Q: The target is the Calx-beta domain of extracellular matrix protein 3 from Lytechinus variegatus.

Target sequence: TVVTVHDVGDAPIIKFPETKFSIDEPTDLDSVVTVSIPVIRMGDNTQTSIVRVFTKDGSARSGIDYNPLSQVLEFGFNVTERVVEIEILPDEDRNEMREAFTLHIT

Starting antibody Fv: VH: EVQLVESGGGVVQPGRSLRLSCAASGFTFSDYDMHWVRQAPGRGLEWVAVIWYDGSRKHYVDSVKGRFTISRDNSKNTLYLQMNSLRAEDTAVYFCASDDQERPVYFDYWGQGTLVTVSS VL: DIQMTQSPSSLSASVGDRVTITCRASQSVDLNLNWYQQKPGKAPNLLIFAVKYLYSGVPSRFSGSGSGTEFTLTISSLQPEDFAAYYCLQLLNYRATFGQGTRLEIK

Modelled complex:
Amino acid sequence: TVVTVHDVGDAPIIKFPETKFSIDEPTDLDSVVTVSIPVIRMGDNTQTSIVRVFTKDGSARSGIDYNPLSQVLEFGFNVTERVVEIEILPDEDRNEMREAFTLHIT
Amino acid sequence: EVQLVESGGGVVQPGRSLRLSCAASGFTFSDYDMHWVRQAPGRGLEWVAVIWYDGSRKHYVDSVKGRFTISRDNSKNTLYLQMNSLRAEDTAVYFCASDDQERPVYFDYWGQGTLVTVSS
Amino acid sequence: DIQMTQSPSSLSASVGDRVTITCRASQSVDLNLNWYQQKPGKAPNLLIFAVKYLYSGVPSRFSGSGSGTEFTLTISSLQPEDFAAYYCLQLLNYRATFGQGTRLEIK
């Protein structure tokens, strides 16, 4: 039996295409790695959508391990993708464990 | 009705301390990042500090780092600014302002301001 | 640090005039630029967010444009109640910077 779910093109869905991104920390103390994370819009793309994208600390801490992000993204007529950039800071401390932070859309 | 009400302003001598409070009502305080913005008499607006909705991170303008501490008590719906080692250039009306994490990035609500005067 | 340079610092104009205020950022703030109006003795009021979107209740004579590093607030037909100070604000990555402000005086 096939169940078909009908989406009538209500509000668009704005999301990250993947739930996890892995990034190597810079090895050079004066190096900052910029990571580009796509944000995609699905569904009705004929209207303007405005969202806020922002980071929350986990074991990685803003200002120490990465620079925090909080910005507006606009998806205009037929725009389906935007990119946010996150700066990963070099690790001057001896921290051998992987550190993580999360990205959020509202 | 949303309200932000600042208090704790006054006249103090340089080098002294003062603690400002901002009492919030009419919205879910713990959903908002909170900011302090000041305005010296006859001058423009200057952002001072932010505290995240859960109190986990804070940021400050360079001129107040090490002297001012922003904090919040979500159980009391209150934002604080502890101002130590006050200087004449800290003289200003201090506003609290809210930033709804679920809306485009702007200040939603503002208090009426409280005057801090630092003079000999 | 992102610097916001606002011009002019002050401006006199007549009712019905078209007024333009400019704000320049020292580095790109993308669309993270807001405009505020402040009347004497009052807290600022939001006019425009994300460069060009009118906040609820703001008259349509206000408009915004620009992107990246250069932004403009326009009042298409100045009214007597528009006497105020105007500020741009960037609020990118939890740090905020206001322009130094523009005092608009109505003749």
């Amino acid at each position: 039996t096939v169940v078909t779910v009908h989406d009538v093109g209500d509000a668009p869905i704005i999301k990250f295409p993947e739930t996890k991104f892995s990034i190597d920390e810079p090895t050079d103390l004066d190096s900052v790695v910029t990571v580009s994370i796509p944000v995609i819009r699905m569904g009705d793309n004929t209207q303007t959508s405005i969202v806020r994208v922002f980071t929350k600390d986990g074991s990685a801490r803003s200002g120490i391990d990465y620079n925090p992000l909080s910005q507006v993204l606009e998806f205009g007529f037929n725009v389906t993708e935007r990119v946010v950039e996150i700066e990963i800071l070099p690790d001057e401390d001896r921290n051998e464990m992987r550190e993580a932070f999360t990205l959020h859309i509202t | 009705e949303v309200q932000l009400v600042e208090s704790g302003g006054g006249v103090v001598q340089p080098g002294r301390s003062l603690r400002l409070s901002c009492a919030a009502s009419g919205f879910t305080f713990s959903d908002y990042d909170m900011h302090w913005v000041r305005q010296a008499p006859g001058r423009g607006l200057e952002w001072v500090a932010v505290i995240w909705y859960d109190g986990s991170r804070k940021h400050y303008v360079d001129s107040v780092k090490g002297r001012f501490t922003i904090s919040r008590d979500n159980s009391k719906n209150t934002l604080y600014l502890q101002m130590n080692s006050l200087r004449a250039e800290d003289t200003a009306v201090y506003f609290c302002a809210s930033d709804d994490q679920e809306r485009p990035v702007y200040f939603d609500y503002w208090g009426q301001g409280t005057l801090v005067t630092v003079s000999s | 640090d992102i610097q916001m340079t606002q011009s002019p610092s002050s401006l006199s104009a007549s009712v019905g005039d078209r007024v333009t205020i400019t704000c320049r950022a020292s580095q790109s703030v993308d669309l993270n630029l807001n405009w505020y109006q402040q009347k004497p003795g009052k807290a600022p009021n939001l006019l425009i967010f994300a460069v060009k979107y009118l906040y609820s209740g703001v008259p349509s004579r206000f408009s915004g444009s620009g992107s990246g590093t250069e932004f403009t607030l326009t009042i298409s037909s100045l009214q007597p109640e528009d006497f105020a100070a105007y500020y741009c604000l960037q609020l990118l990555n939890y740090r905020a910077t206001f322009g130094q402000g523009t005092r608009l005086e109505i003749k």

A: All structures and outcomes here are computed predictions, not experimental measurements.

Q: Numbering each chain sequentially, the first candidate changes VH tryptophan 52 to tyrosine, VH proline 104 to leucine and VL tyrosine 94 to phenylalanine. Would it outcompete the starting design?

A: Yes, it is predicted to, and it becomes the running best. The start has no reliable pose for comparison. Now VH Leu104 packs against target Ile50 and Val51, VL Phe94 rests on target Pro68 and Ser70, and VH Tyr52 grazes target Ser62 and Pro68. Nonpolar packing probably helps, but this candidate isolates no single mutation.

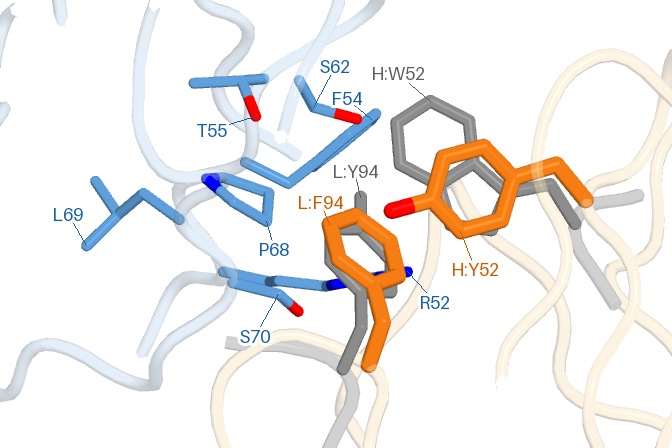
VL tyrosine 94 to phenylalanine and VH tryptophan 52 to tyrosine, with old side chains gray, new ones orange, and target residues including Ser62, Pro68 and Ser70 blue. These views use one predicted model apiece and draw its polar contacts as dashes; the text follows the consensus of the predictions, so the two can differ.

Q: Any binding penalty from VL tyrosine 53 to arginine?

A: Yes, a predicted penalty. The tyrosine lies against target Ile50 and hydrogen-bonds to target Glu74. Arginine could in principle pair with that acid, but its placement is uncertain.

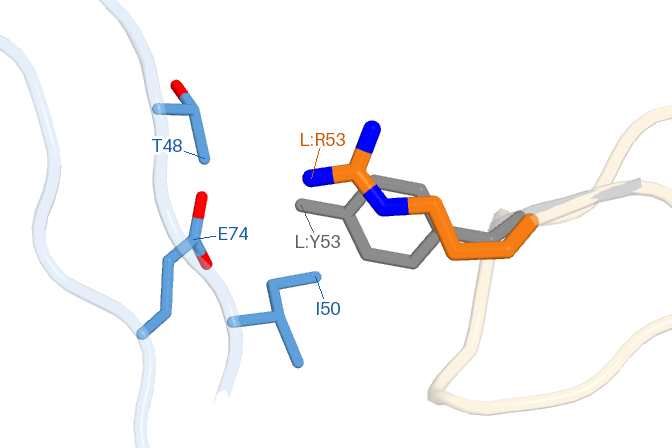
VL tyrosine 53 to arginine, with target Ile50 and Glu74.

Q: Explain what VH tyrosine 52 to glutamate, VH glutamate 102 to aspartate and VL leucine 31 to asparagine do together.

A: They impair predicted binding. In the running best, VH Glu102 has a backbone hydrogen bond with target Thr106, and VL Leu31 packs against target Glu74. The candidate has no dependable pose, and the blame cannot be divided.

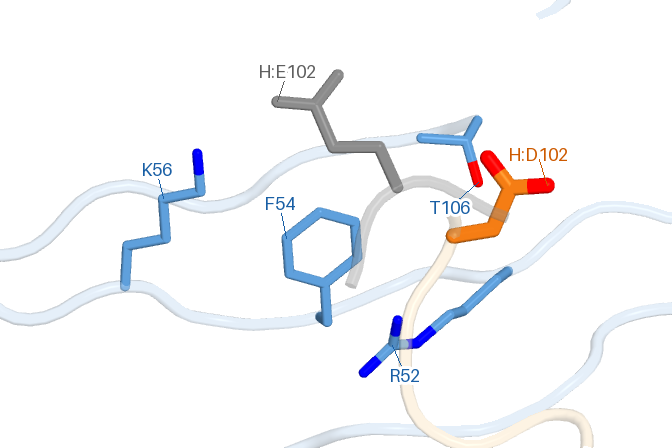
VH glutamate 102 to aspartate, overlaid on the earlier pose, with target Arg52 and Thr106.

Q: With VH aspartate 33 to lysine, VH arginine 103 to tyrosine and VL tyrosine 53 to serine, is the binder stronger or weaker?

A: Much weaker, by prediction. Both original VH residues skim target Arg52, which lysine might repel, and serine lacks the ring that meets target Ile50. Without a clear pose, these remain possibilities.

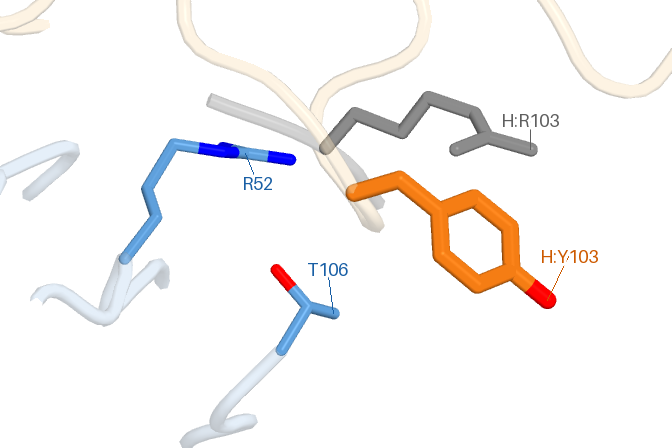
VH arginine 103 to tyrosine, with target Arg52 and Thr106.

Q: Do VH arginine 103 to glutamate, VL aspartate 30 to leucine and VL asparagine 93 to glutamate disrupt association?

A: Yes, modelled association suffers severely, leaving no convincing pose. VH Arg103 and VL Asp30 make only glancing contacts, whereas VL Asn93 hydrogen-bonds to the backbone of target Ser70. Its replacement is a suspect, though unproven.

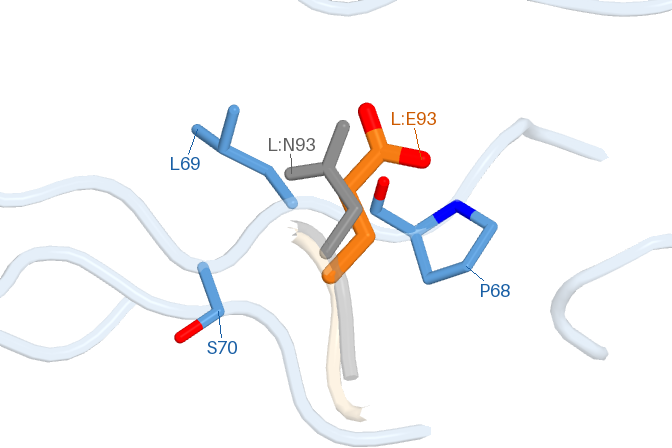
VL asparagine 93 to glutamate, with target Pro68, Leu69 and Ser70.

Q: Is VH glutamine 101 to leucine an upgrade?

A: More of a predicted sidegrade, so it is not kept. The position trades a backbone hydrogen bond with target Arg52 for packing on target Phe54. That arginine gains bonds to VH Asp99 and Arg103 but loses packing with VH Val105, so the changes may cancel.

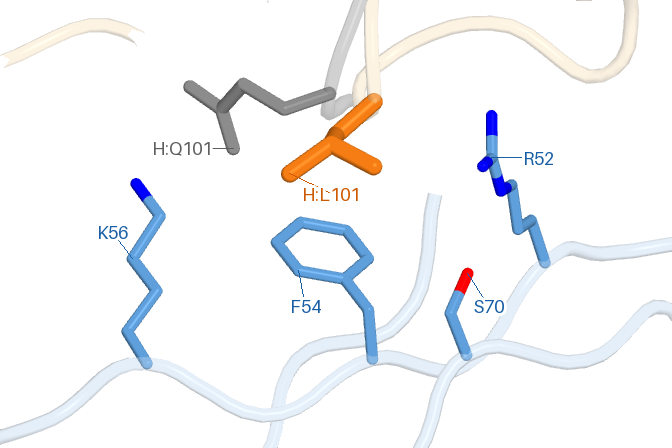
VH glutamine 101 to leucine, with target Arg52 and Phe54.

Q: Would VH valine 105 to aspartate outcompete the running best?

A: Yes, it is expected to, and it carries forward. Valine packs against target Arg52 and Val72. Aspartate still lies against the arginine, adding a salt bridge to it and a hydrogen bond to target Ser70, which suggests this spot prefers a complementary charge. VL Asp30 and Asn32 also gain hydrogen bonds.

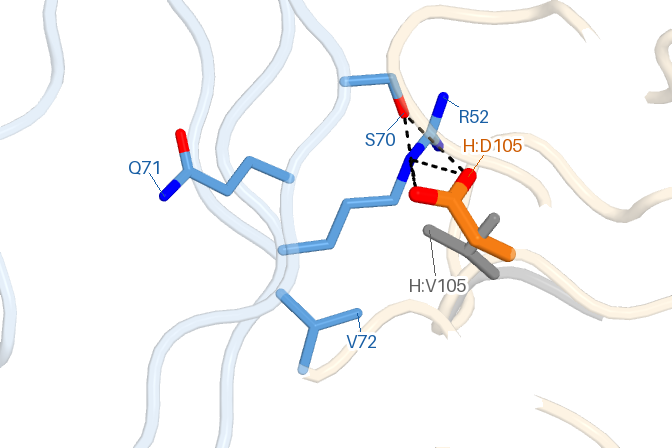
VH valine 105 to aspartate, with target Arg52, Ser70 and Val72.

Q: Any penalty from VH tyrosine 52 to lysine?

A: Yes, computed binding weakens. Tyrosine lightly touches target Ser62 and Pro68, while lysine brings a positive charge near target Arg52, probably causing repulsion.

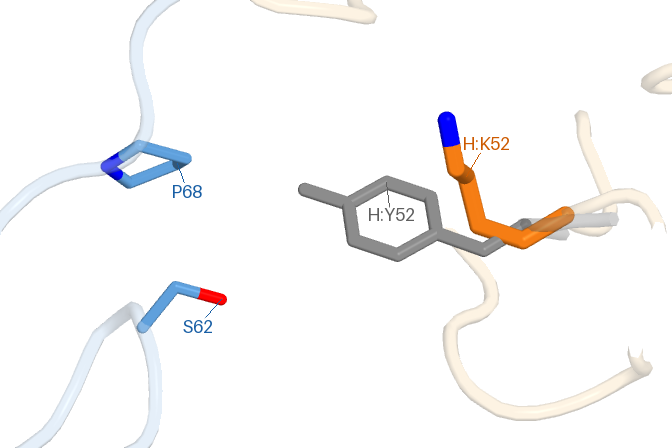
VH tyrosine 52 to lysine, with target Ser62 and Pro68.

Q: Explain what VH tyrosine 52 to tryptophan does.

A: It impairs predicted binding. Restoring the starting residue gives fuller packing on target Pro68, so the contacts do not explain the preference for tyrosine.

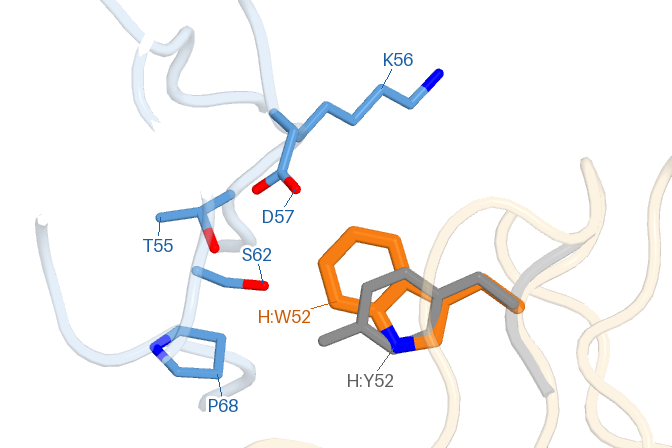
VH tyrosine 52 to tryptophan, with target Ser62 and Pro68.

Q: Does VL asparagine 32 to phenylalanine make a stronger binder or a weaker one?

A: A far weaker one in the prediction, with no settled pose. Asparagine hydrogen-bonds to the target backbone at Ser70 and Val72. A phenyl ring cannot do that, and may also be too bulky.

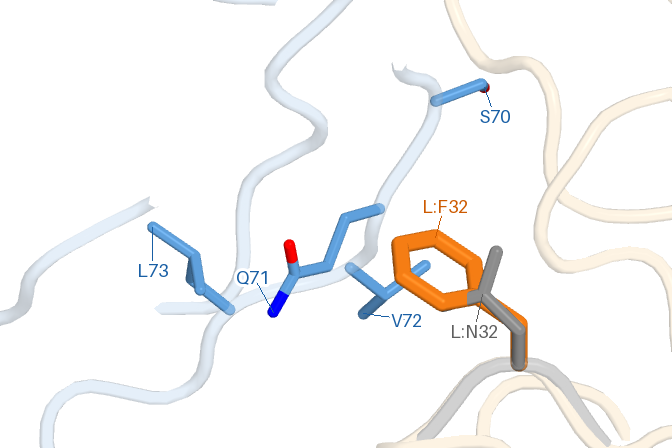
VL asparagine 32 to phenylalanine, overlaid on the earlier pose, with target Ser70, Gln71 and Val72.

Q: Does VL tyrosine 53 to serine, alone, disrupt association?

A: Yes, modelled association weakens. Serine hardly reaches target Ile50 and loses the hydrogen bond to target Glu74. Since arginine also loses here, tyrosine's combination of ring and hydroxyl seems to matter.

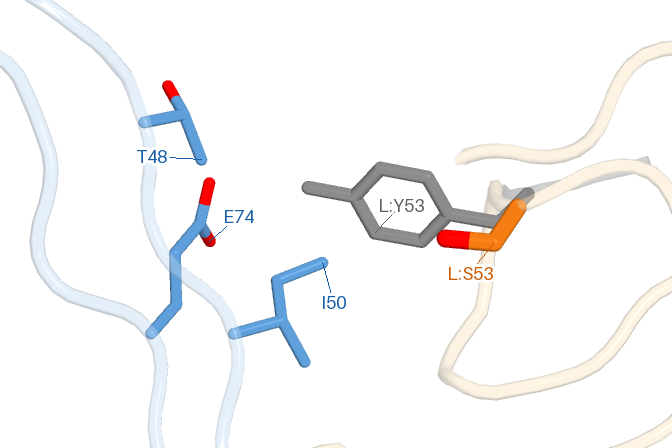
VL tyrosine 53 to serine, with target Ile50 and Glu74.

Q: Is VL asparagine 93 to serine an upgrade?

A: No, a predicted downgrade. Serine keeps the contacts with target Leu69 and Ser70 and adds a hydrogen bond to the backbone of target Pro68. VL Asn32 loses its packing on target Gln71, but the contacts give no clear explanation.

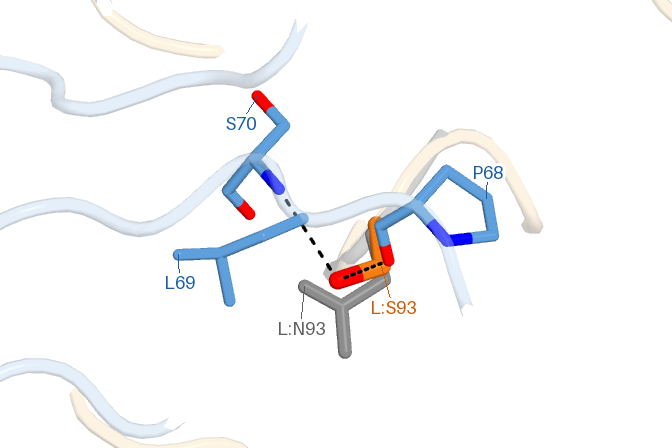
VL asparagine 93 to serine, with target Pro68, Leu69 and Ser70.

Q: Would VH arginine 57 to threonine, VH glutamate 102 to aspartate and VL leucine 91 to isoleucine together outcompete the running best?

A: Plausibly not; they are predicted to be evenly matched, so the running best stays. Threonine hydrogen-bonds to target Asp57, giving up arginine's bonds to target Ser62. The other two positions remain marginal contacts, while hydrogen bonds elsewhere are both gained and lost.

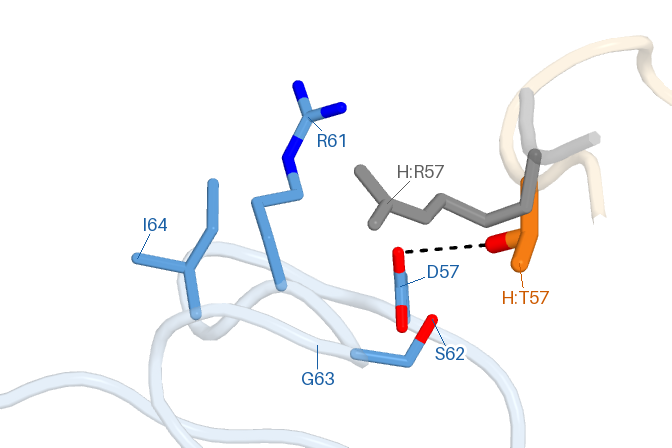
VH arginine 57 to threonine, with target Asp57, Arg61 and Ser62.

Q: Any penalty from VL asparagine 93 to arginine?

A: Yes, a large predicted penalty, and the pose becomes uncertain. Asparagine sits close against target Leu69 and the Ser70 backbone, where a long, charged side chain may not fit.

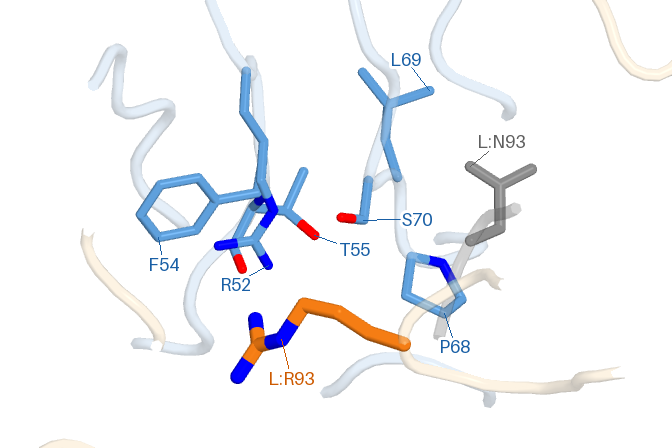
VL asparagine 93 to arginine, overlaid on the earlier pose, with target Pro68, Leu69 and Ser70.

Q: Explain what VL leucine 92 to glutamine does.

A: It impairs computed binding. Leucine rests against target Gln71, whereas glutamine only brushes target Ser70. Lost packing is the likely cost.

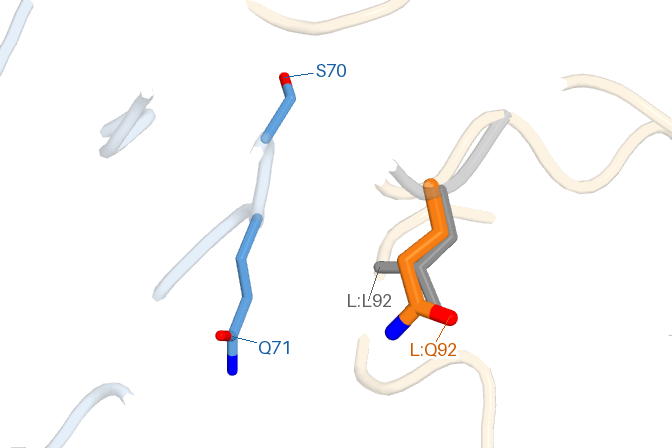
VL leucine 92 to glutamine, with target Ser70 and Gln71.

Q: Which better describes VL aspartate 30 to tyrosine: stronger or weaker?

A: Stronger, by prediction, and it joins the running best. A hydrogen bond to target Gln71 gives way to packing on that residue, which may suit a broad ring. VH Arg57 also shifts, forming a salt bridge with target Asp57 but approaching the like-charged target Arg61.

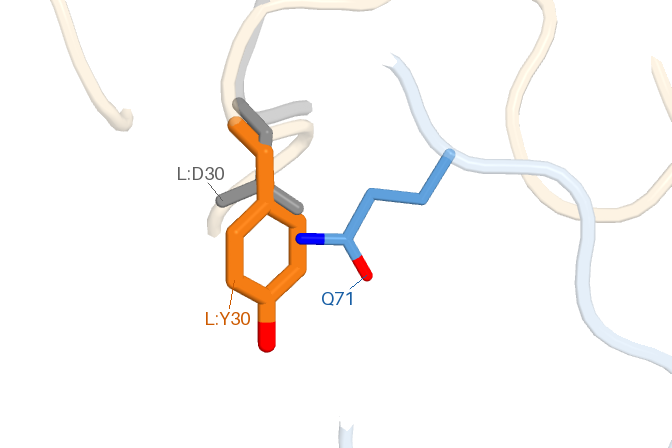
VL aspartate 30 to tyrosine, with target Gln71.

Q: Does VH tyrosine 53 to lysine disrupt association?

A: Yes, predicted association falls sharply. This tyrosine lies against target Lys56. Lysine would replace the ring with a like charge, though there is no trustworthy pose to confirm repulsion.

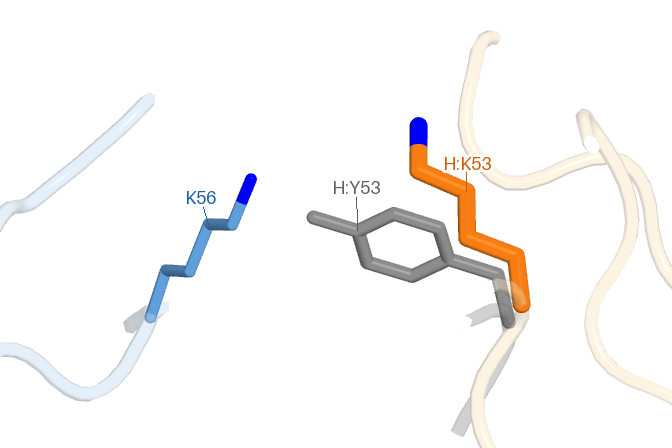
VH tyrosine 53 to lysine, with target Lys56.

Q: Is VH arginine 57 to asparagine an upgrade?

A: Yes, a predicted upgrade, and it is kept. Asparagine retains the hydrogen bond to target Ser62 and removes the positive charge beside target Arg61. That relief apparently outweighs losing the salt bridge with target Asp57.

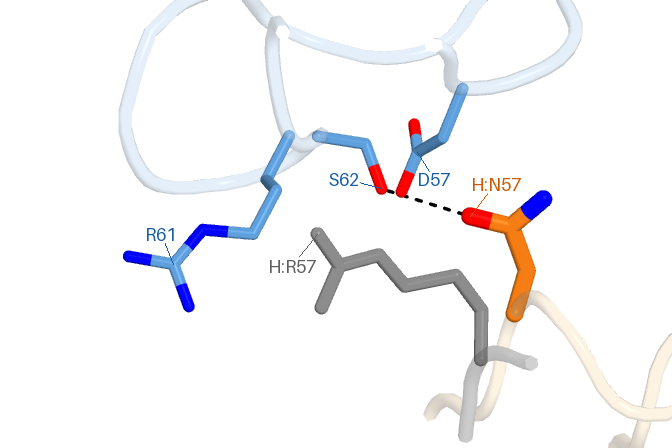
VH arginine 57 to asparagine, with target Asp57, Arg61 and Ser62.

Q: Which design is best overall?

A: The one carrying VH Tyr52, Asn57, Leu104 and Asp105 with VL Tyr30 and Phe94. It has a confidently modelled interface and is predicted to bind far better than the start.

Its sequence: VH: EVQLVESGGGVVQPGRSLRLSCAASGFTFSDYDMHWVRQAPGRGLEWVAVIYYDGSNKHYVDSVKGRFTISRDNSKNTLYLQMNSLRAEDTAVYFCASDDQERLDYFDYWGQGTLVTVSS VL: DIQMTQSPSSLSASVGDRVTITCRASQSVYLNLNWYQQKPGKAPNLLIFAVKYLYSGVPSRFSGSGSGTEFTLTISSLQPEDFAAYYCLQLLNFRATFGQGTRLEIK

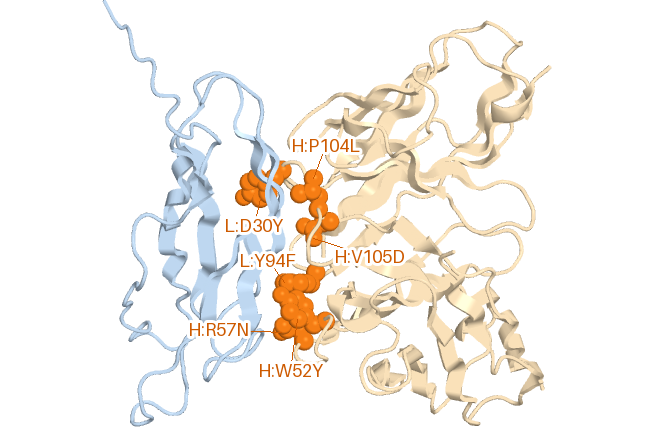
The final complex, with the target pale blue, the binder pale orange and side chains that differ from the start as orange spheres.

Q: What does this target want from a binder?

A: The predictions favor close contact along the target stretch from Pro68 to Glu74. Asparagines at VL 32 and 93 hydrogen-bond to its backbone, while VL Tyr30, Leu31, Leu92 and Phe94 supply aromatic and nonpolar packing. VL Tyr53 spans target Ile50 and Glu74, and VL Lys52 pairs with that glutamate.

Around target Arg52, they favor acids, VH Asp33 and Asp105, beside the nonpolar VH Leu104. They also favor tyrosines at VH 52 and 53, and a neutral partner for target Ser62 at VH 57.

They disfavor positive charges at VH 52, 53 and 57, near the target's own basic residues, as well as bulky replacements for the two VL asparagines and mutations that give up packing at VL 53 or 92.